# Antibody substitutions at a bromodomain interface

The starting design was an antibody Fv lying across helices and loops of a bromodomain from human bromodomain-containing protein 2. All structures and binding outcomes here came from computational prediction, not measurement.

Target: RVTNQLQYLHKVVMKALWKHQFAWPFRQPVDAVKLGLPDYHKIIKQPMDMGTIKRRLENNYYWAASECMQDFNTMFTNCYIYNKPTDDIVLMAQTLEKIFLQKVASM

Starting design, numbered sequentially along each chain: VH: QVQLVQSGAEVKKPGASVKVSCKAFGYDFTDSFIHWVRQAPGQGLEWVGWIHPGEARTNYAQKFQGRVTMTRDTSISTAYMELSRLRSDDTAVYYCARLGEDETGPDIWGQGTMVTVSS VL: DIQMTQSPSSVSASVGDRVTIACRASESIDGDLNWYQQRPGKAPQLLIYAADDLQSGVPSRFSGSGSGTDFTLTINSLQPEDFATYYCQQGDGLKQTFGGGTKLEIK

Folding the sequences together gives this model.
């Protein structure tokens, strides 16, 4: 379904996050084999990434903005669950999440 | 108006240290990375490192590890870069730069601080 | 660390010419590449971010393209104010690397 809020999530929020220099670890699903993370899928039961979210937005997968916002939240939360608070990837995720929340607040 | 204002030129002897300041105006200092970039006379741009003022986290180029320290004072919206054990090839203009509003790269640059290292 | 190779190191051109400057990364950086203009005695100014997006206030005669390892900056119909040095820069993985620069001189 297409709504004004889903269009905003696609054209404003995803556009800003996707091109951010910290976005590269989040543009595709975590490849646990390539990254040498054998426990990743034991710890993270609902993997999520911006490539998947972007494809869902492009294919009108979502019925409501809240579904898309939950996917973003899952992606950020997975990063905070799997990694140590002092890991650089957590700072990258926190930076992207601040932008996400700022843009959503204007929705 | 968003602006970064740096401290004045410095002349130092080899073996000394220098501390350059970068005061931010017109935005929330704690929400944006401050990058430090230097340029030797007639040469290209060289990244020194960054500081995230909100977290006080830093990342330094390998070449400067052990000689550079980046700090900040959030009460006066000022970032600092200190370079120790100076050598003549550290002579350069040192810039601070803020990461842009769309967070894709430095978009606001300070005016530069010339640091001259000579015997 | 990622190395950024710019070519040519200098180019002579006339007002009205079209100029293309290349930047190559030693490994894939997706689209995380910026272009800067530096006039003599001045700080660098951001022209292009995320490979192909114009910074606000930059004339439309500037364009960027590329993805992965090979990137270009194109200036259509050179103006007198465009004679400067141009740098590419990548910000992947929390580290920043500049290319060696391309000096654009009036013929």
């Amino acid at each position: 379904r297409v709504t004004n809020q889903l269009q905003y999530l696609h054209k404003v929020v995803m556009k800003a996050l996707w091109k951010h220099q910290f976005a590269w670890p989040f543009r595709q699903p975590v490849d646990a084999v390539k990254l040498g993370l054998p426990d990743y899928h034991k710890i993270i039961k609902q993997p999520m990434d911006m490539g998947t979210i972007k494809r869902r937005l492009e294919n009108n997968y979502y019925w409501a903005a809240s579904e898309c916002m939950q996917d973003f939240n899952t992606m950020f939360t997975n990063c905070y669950i799997y990694n140590k608070p002092t890991d650089d990837i957590v700072l990258m995720a926190q930076t992207l999440e601040k932008i996400f929340l700022q843009k959503v607040a204007s929705m | 108006q968003v602006q970064l204002v740096q401290s004045g030129a410095e002349v130092k002897k080899p073996g000394a240290s220098v501390k350059v300041s970068c005061k931010a105006f017109g935005y929330d200092f704690t929400d944006s990375f401050i990058h430090w970039v230097r340029q030797a006379p007639g040469q290209g741009l060289e990244w020194v490192g960054w500081i995230h003022p909100g977290e006080a986290r830093t990342n330094y180029a390998q070449k400067f590890q052990g000689r550079v320290t980046m700090t900040r004072d959030t009460s006066i919206s000022t970032a600092y870069m200190e370079l120790s054990r100076l050598r003549s090839d550290d002579t350069a203009v040192y810039y601070c730069a803020r990461l842009g509003e769309d967070e894709t790269g430095p978009d606001i640059w300070g005016q530069g601080t010339m640091v001259t290292v000579s015997s | 660390d990622i190395q950024m190779t710019q070519s040519p190191s200098s180019v002579s051109a006339s007002v009205g010419d079209r100029v293309t400057i290349a930047c190559r990364a030693s490994e894939s950086i997706d689209g995380d590449l910026n272009w800067y203009q530096q006039r003599p005695g001045k700080a660098p100014q951001l022209l292009i971010y995320a490979a192909d997006d114009l910074q606000s206030g930059v004339p439309s005669r500037f364009s960027g393209s590329g993805s992965g390892t090979d990137f270009t900056l194109t200036i259509n119909s050179l103006q007198p104010e465009d004679f400067a040095t141009y740098y590419c820069q990548q910000g992947d993985g929390l580290k920043q690397t500049f290319g060696g620069g391309t000096k654009l001189e009036i013929k």

Heavy-chain Phe33, Trp50, His52 and Arg57 gathered around target Leu91, and Arg57 also paired with target Asp88. Light-chain Asp30 and Asp32 formed salt bridges with target Arg27, as did light-chain Asp52 and Asp53 with target Lys19.

## 1. Heavy-chain Arg57 and Glu103

Asparagine in place of Arg57, with serine in place of Glu103, was predicted to impair binding. The variant could not be placed reliably. Asparagine cannot reproduce arginine's salt bridge to target Asp88, a plausible cause, whereas Glu103 had only grazed target His20.

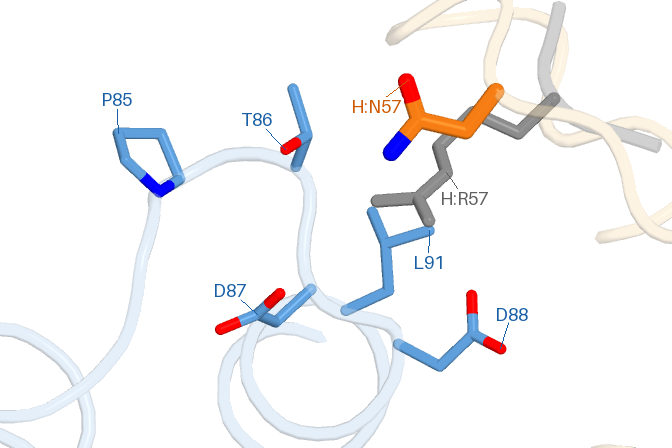
Asparagine (orange) in place of heavy-chain Arg57 (gray), with target Thr86, Asp88 and Leu91 (blue). Here and below, any dashes link polar atoms that lie close in one sampled model; a bond that most other predictions lack is treated as absent in the text.

## 2. Light-chain Leu94

Isoleucine in place of Leu94 gave a poorer predicted binder, with no dependable bound structure. Leucine had rested against target Asp88 and Met92. Because the two side chains are isomers, branching nearer the backbone may have spoiled the fit.

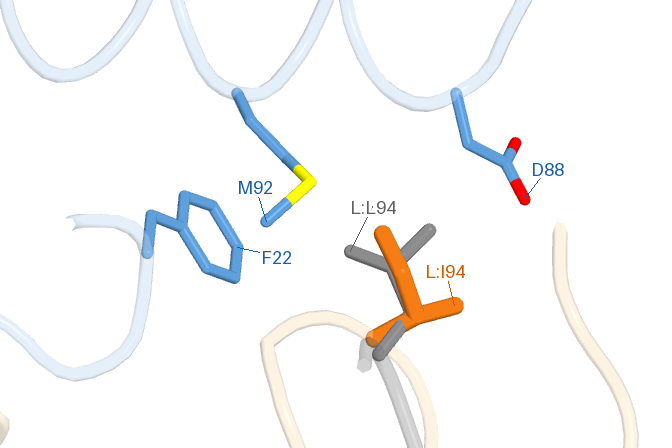
Isoleucine in place of light-chain Leu94, with target Phe22, Asp88 and Met92.

## 3. Light-chain Gly91

Histidine in place of Gly91 was expected to hurt. Glycine had scarcely reached target Gln21, and the variant's placement was too uncertain for contacts to explain the loss.

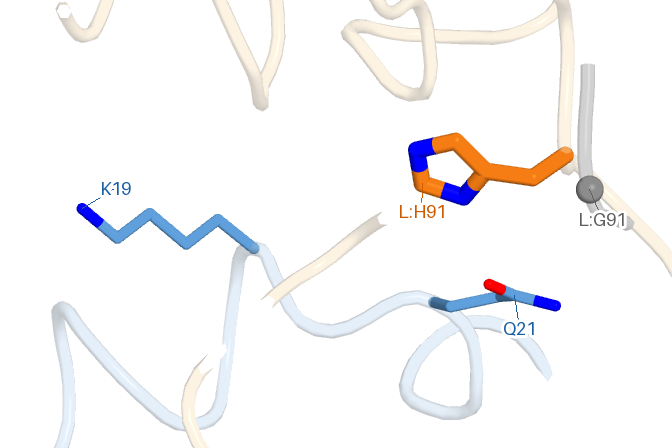
Histidine in place of light-chain Gly91, with target Lys19 and Gln21.

## 4. Light-chain Asp92 and Leu94

Valine in place of Asp92 and isoleucine in place of Leu94 were together predicted to be damaging. Asp92 had lain against target Trp24, but no convincing complex emerged afterward. Isoleucine had been unfavorable alone, so valine was not necessarily responsible.

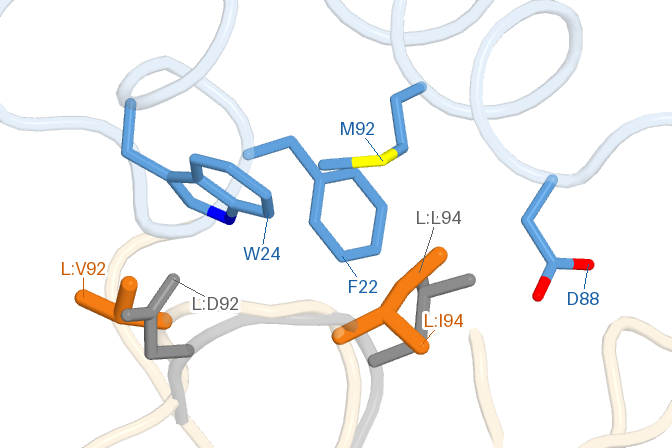
Valine and isoleucine in place of light-chain Asp92 and Leu94, with target Trp24, Asp88 and Met92.

## 5. Light-chain Asp32 and Gly91

Tryptophan in place of Asp32, with serine in place of Gly91, was expected to reduce affinity. The binding mode was unresolved. Removing a negative partner of target Arg27 probably contributed, although neither substitution was tested alone.

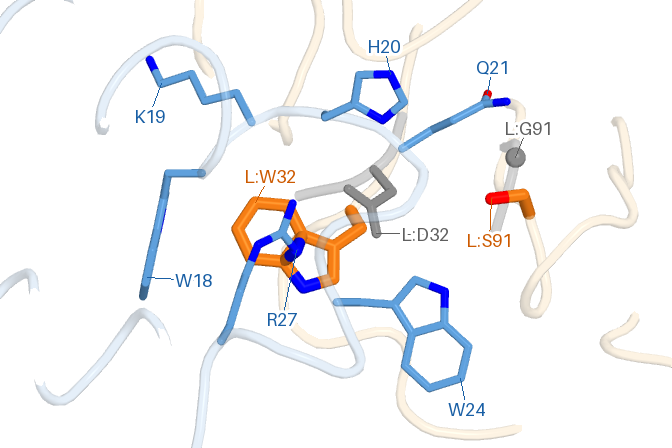
Tryptophan and serine in place of light-chain Asp32 and Gly91, with target Gln21 and Arg27.

## 6. Light-chain Asp32

Glutamate in place of Asp32 was predicted to impair binding and left the antibody's orientation uncertain. Glutamate keeps the charge but adds a methylene group, suggesting that the salt bridge to target Arg27 depended on side-chain length.

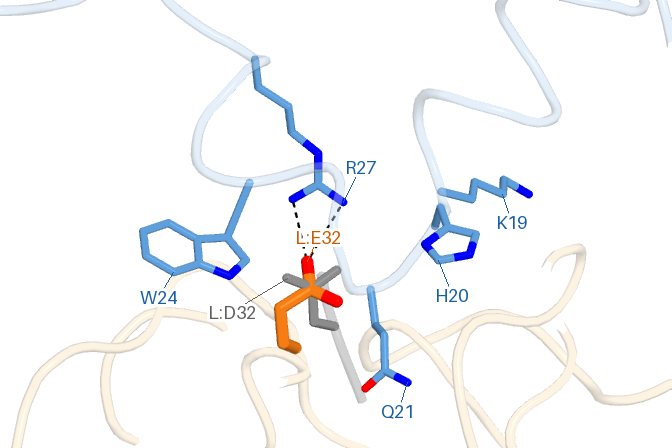
Glutamate in place of light-chain Asp32, with target Gln21 and Arg27.

## 7. Heavy-chain Leu99 and light-chain Gly91

With valine in place of Leu99 and isoleucine in place of Gly91, the antibody was a poorer predicted binder. Both original residues had merely brushed target Gln21, and without a trustworthy structure the cause remained unclear.

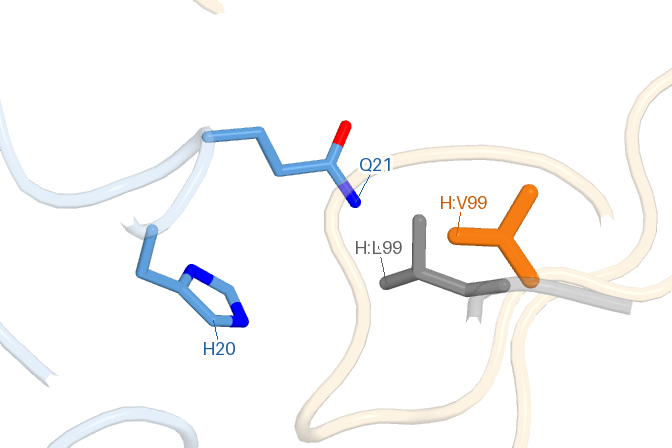
Valine in place of heavy-chain Leu99, with target His20 and Gln21.

## 8. Heavy-chain Arg57 and light-chain Gly91

Asparagine in place of Arg57, with isoleucine in place of Gly91, was expected to hurt. No reliable complex resulted. Arginine had bridged to target Asp88 and hydrogen-bonded to the target Thr86 backbone, so its removal may have mattered. The starting design remained the parent sequence.

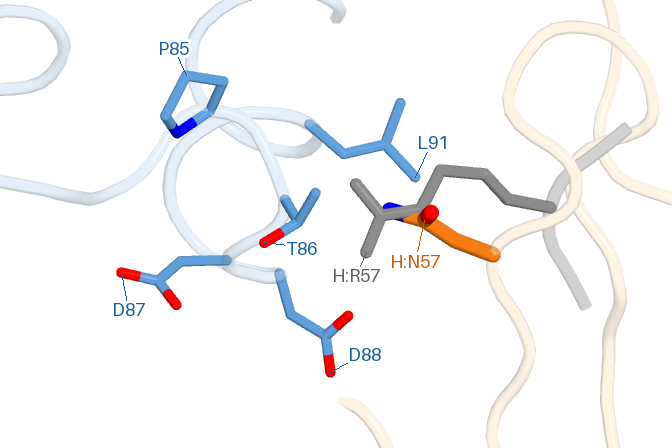
Asparagine in place of heavy-chain Arg57, with target Thr86, Asp88 and Leu91.

## 9. Heavy-chain Leu99 and light-chain Asp92

Valine in place of Leu99 and histidine in place of Asp92 were predicted to improve binding, and both entered the parent sequence. Valine made no lasting target contact, while histidine kept the packing against target Trp24. An imidazole ring may suit that aromatic surface better than a carboxylate, though the two substitutions' effects were not separated.

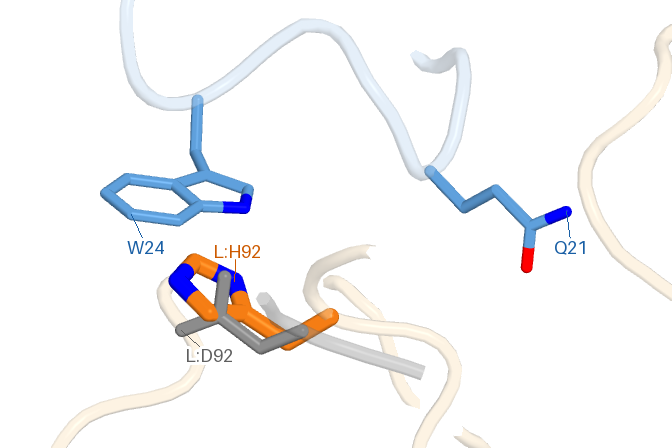
Histidine in place of light-chain Asp92, with target Gln21 and Trp24.

## 10. Heavy-chain Asp31 and Glu103

Asparagine in place of Asp31, with valine in place of Glu103, was predicted to be tolerated without benefit and was not retained. Asn31 turned a marginal contact with target Lys98 into a hydrogen bond, and heavy-chain Glu101 paired with target Lys103. Valine lost glutamate's packing against target His20, perhaps offsetting these gains.

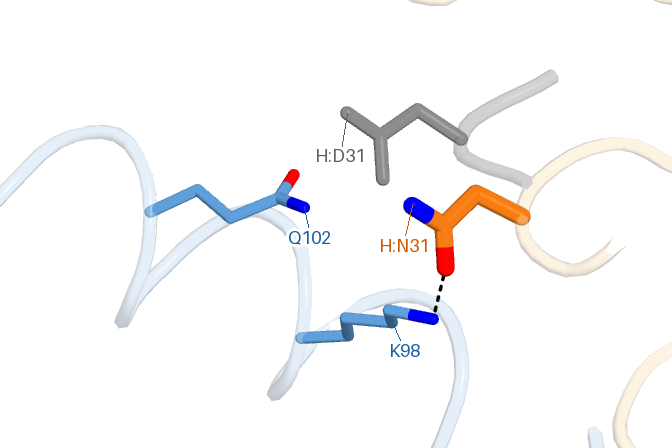
Asparagine in place of heavy-chain Asp31, with target Lys98 and Gln102.

## 11. Light-chain Gly31 and Leu94

Isoleucine in place of Gly31 and tyrosine in place of Leu94 were expected to help slightly, and both were kept. Unlike glycine, isoleucine reached target Lys19 and Arg27, whose long hydrocarbon stems offer nonpolar surface. Tyrosine retained contact with target Asp88 and Met92 and exchanged Phe22 for Trp24. Heavy-chain Trp50 lost contact with target Leu91, possibly limiting the gain.

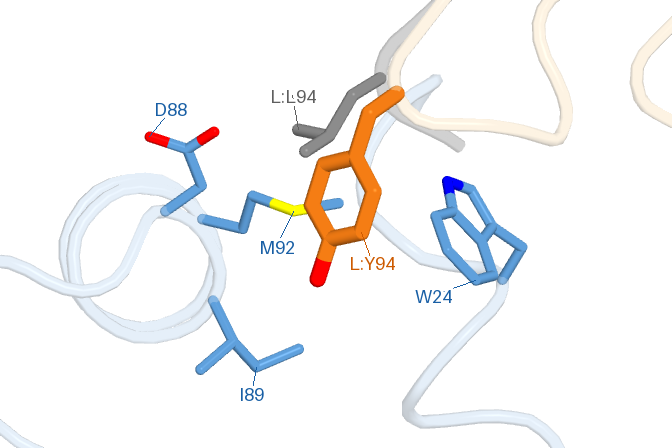
Tyrosine in place of light-chain Leu94, with target Trp24, Asp88 and Met92 and the earlier binder superimposed.

## 12. Heavy-chain Glu55

Lysine in place of Glu55 produced a better predicted binder, which became the parent sequence. Lysine settled against target Leu91, which glutamate had hardly touched, and heavy-chain Trp50 regained its contact there. The longer hydrocarbon chain plausibly covered this leucine better.

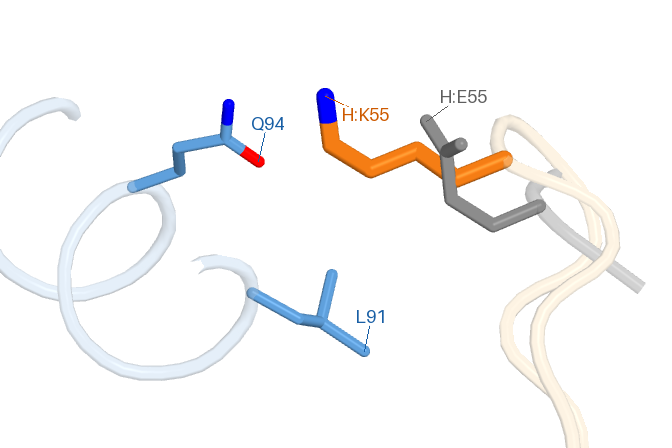
Lysine in place of heavy-chain Glu55, with target Leu91 and Gln94.

## 13. Light-chain Tyr94

Leucine in place of Tyr94 left predicted binding about unchanged, so tyrosine stayed. Leucine met target Phe22 and Asp88 but gave up Trp24 and Met92, while hydrogen bonds elsewhere rearranged. The result hinted that light-chain Ile31 had supplied the small gain in variant 11.

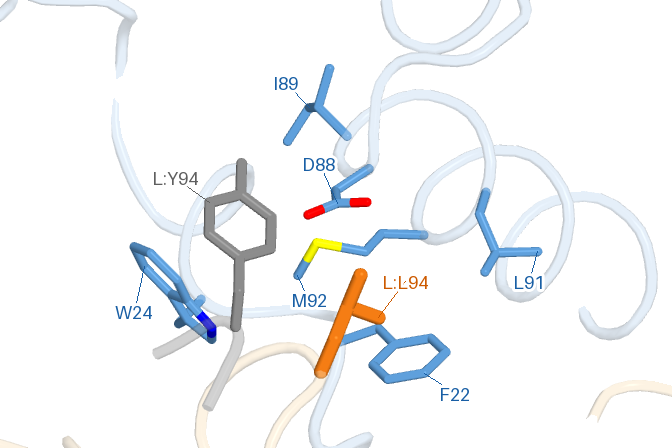
Leucine in place of light-chain Tyr94, with target Phe22, Trp24, Asp88 and Met92.

## 14. Light-chain Asp53 and Tyr94

Tryptophan in place of both Asp53 and Tyr94 was expected to reduce affinity and was discarded. Trp53 spread over target Lys15, Ala16 and Lys19 but forfeited the Lys19 salt bridge. Trp94 hydrogen-bonded to target Asp88 and reached target Leu91, with which heavy-chain Trp50 and Arg57 lost contact. The new interactions apparently did not compensate for those lost.

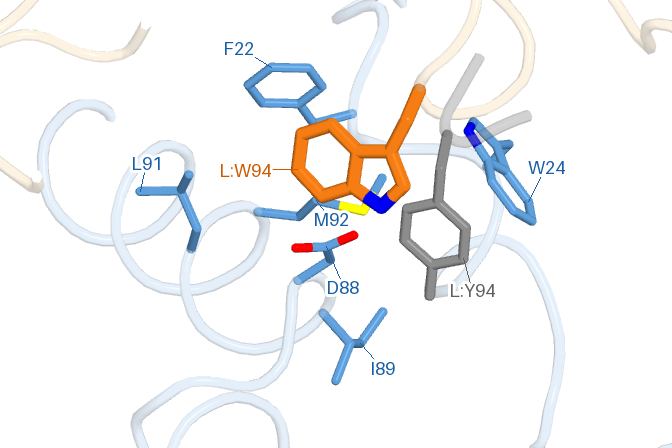
Tryptophan in place of light-chain Tyr94, with target Phe22, Asp88, Leu91 and Met92.

## 15. Heavy-chain His52 and Gly100

Tyrosine in place of His52 and leucine in place of Gly100 were predicted to be advantageous and were carried forward. Tyrosine preserved the packing against target Leu91, although heavy-chain Lys55 withdrew from it. Leu100, like glycine, made no persistent target contact, but neighboring Glu101 gained a backbone hydrogen bond to target His20 and a salt bridge to target Lys98. Heavy-chain Asp102 also met target Ile99. A reshaped CDR-H3 loop may have helped, but neither substitution could be credited alone.

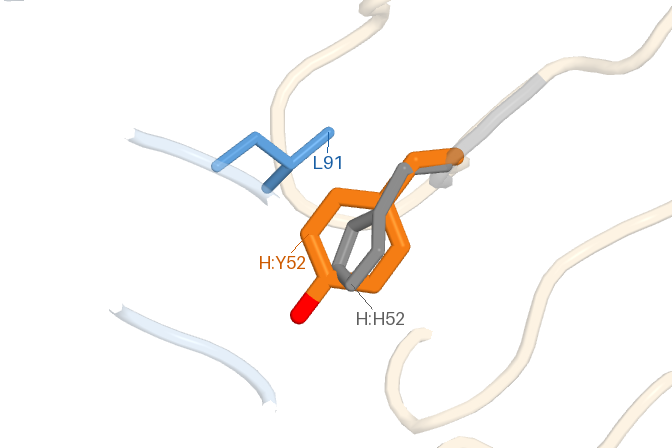
Tyrosine in place of heavy-chain His52, with target Leu91.

## 16. Light-chain Gly91

Tryptophan in place of Gly91 was predicted to be neutral and was not adopted. Its ring lay against target His20 and Gln21, where glycine had offered little. That so large a residue fitted this parent sequence suggested that bulk alone did not explain the earlier losses here.

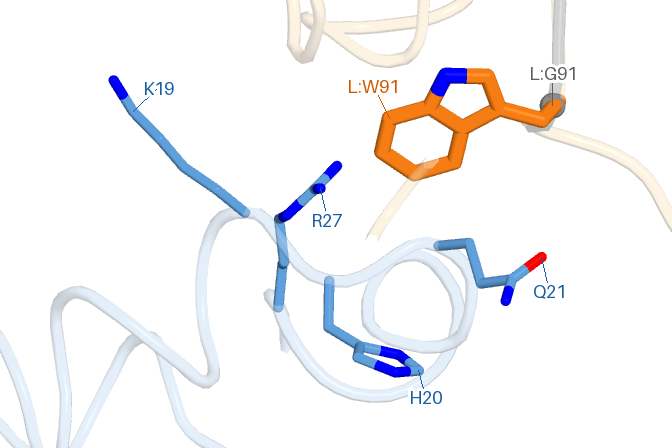
Tryptophan in place of light-chain Gly91, with target His20 and Gln21.

## 17. Heavy-chain Arg57 and light-chain Asp30

Asparagine in place of Arg57, with tyrosine in place of Asp30, gave a far poorer predicted binder and was rejected. No credible bound arrangement was found. The pair removed charged partners of both target Asp88 and Arg27, probably weakening two anchors at once.

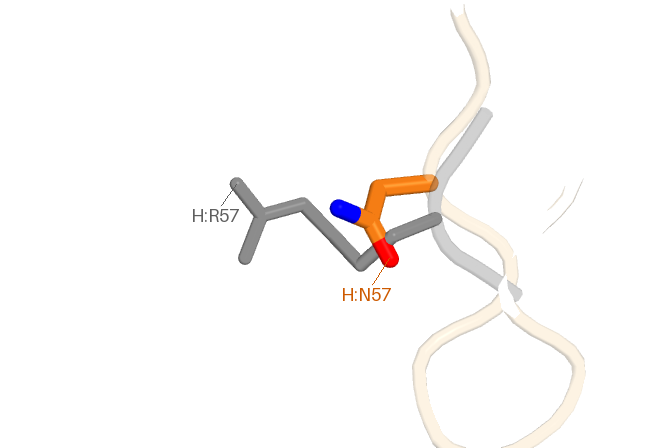
Asparagine in place of heavy-chain Arg57, with the earlier binder superimposed on the new model.

## 18. Heavy-chain Val99 and Glu101

Isoleucine in place of Val99 and aspartate in place of Glu101 were predicted to impair binding severely, and neither was kept. Position 99 had little target contact either way. Aspartate engaged target His20 but lost the salt bridge to target Lys98, and heavy-chain Asp102 left target Ile99. The shorter acid may have been unable to span both sites, although isoleucine could also have disturbed the loop.

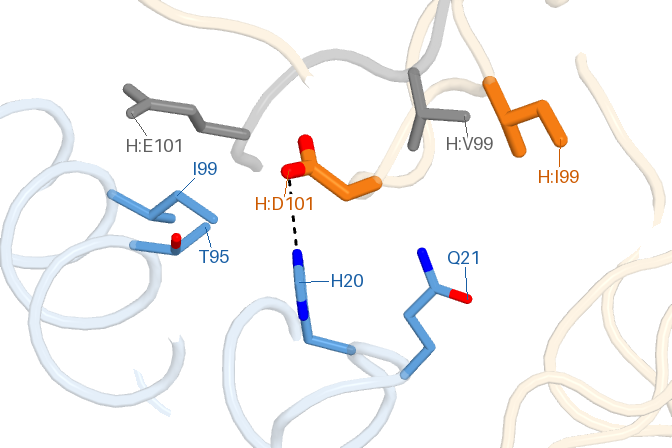
Isoleucine and aspartate in place of heavy-chain Val99 and Glu101, with target His20 and Ile99 and the earlier binder superimposed.

## What the predictions favored

Variant 15 was the best design, a far better predicted binder than the start, although its modelled interface was only moderately confident.

Final sequence: VH: QVQLVQSGAEVKKPGASVKVSCKAFGYDFTDSFIHWVRQAPGQGLEWVGWIYPGKARTNYAQKFQGRVTMTRDTSISTAYMELSRLRSDDTAVYYCARVLEDETGPDIWGQGTMVTVSS VL: DIQMTQSPSSVSASVGDRVTIACRASESIDIDLNWYQQRPGKAPQLLIYAADDLQSGVPSRFSGSGSGTDFTLTINSLQPEDFATYYCQQGHGYKQTFGGGTKLEIK

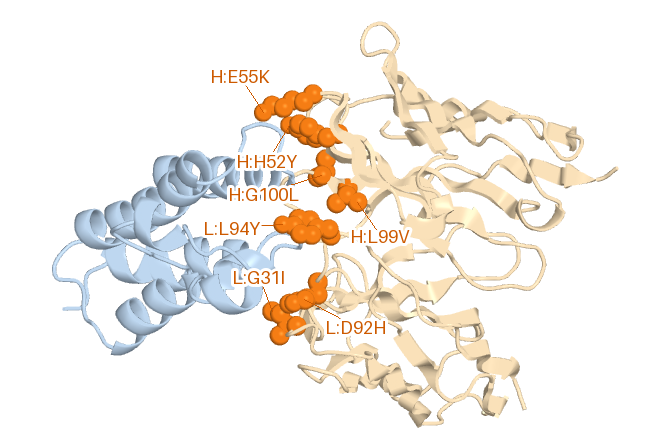
The final complex, with the target pale blue, the binder pale orange and substituted side chains as orange spheres.

The predictions favored aromatic side chains at heavy-chain positions 33, 50 and 52 around target Leu91, histidine at light-chain 92 against target Trp24, and tyrosine or leucine at light-chain 94. Heavy-chain Lys55 was favorable alone, whereas heavy-chain Tyr52, Val99 and Leu100 and light-chain Ile31 and His92 were supported only within paired substitutions.

Around this packing, the preferred design matched the target's charges: heavy-chain Arg57 for target Asp88, heavy-chain Glu101 for target Lys98, and light-chain aspartates at 30 and 32 for target Arg27 and at 52 and 53 for target Lys19. The predictions argued against isoleucine at light-chain 94, showed no benefit from replacing light-chain Gly91, and disfavored every variant that replaced one of these charged residues, even when the charge was preserved.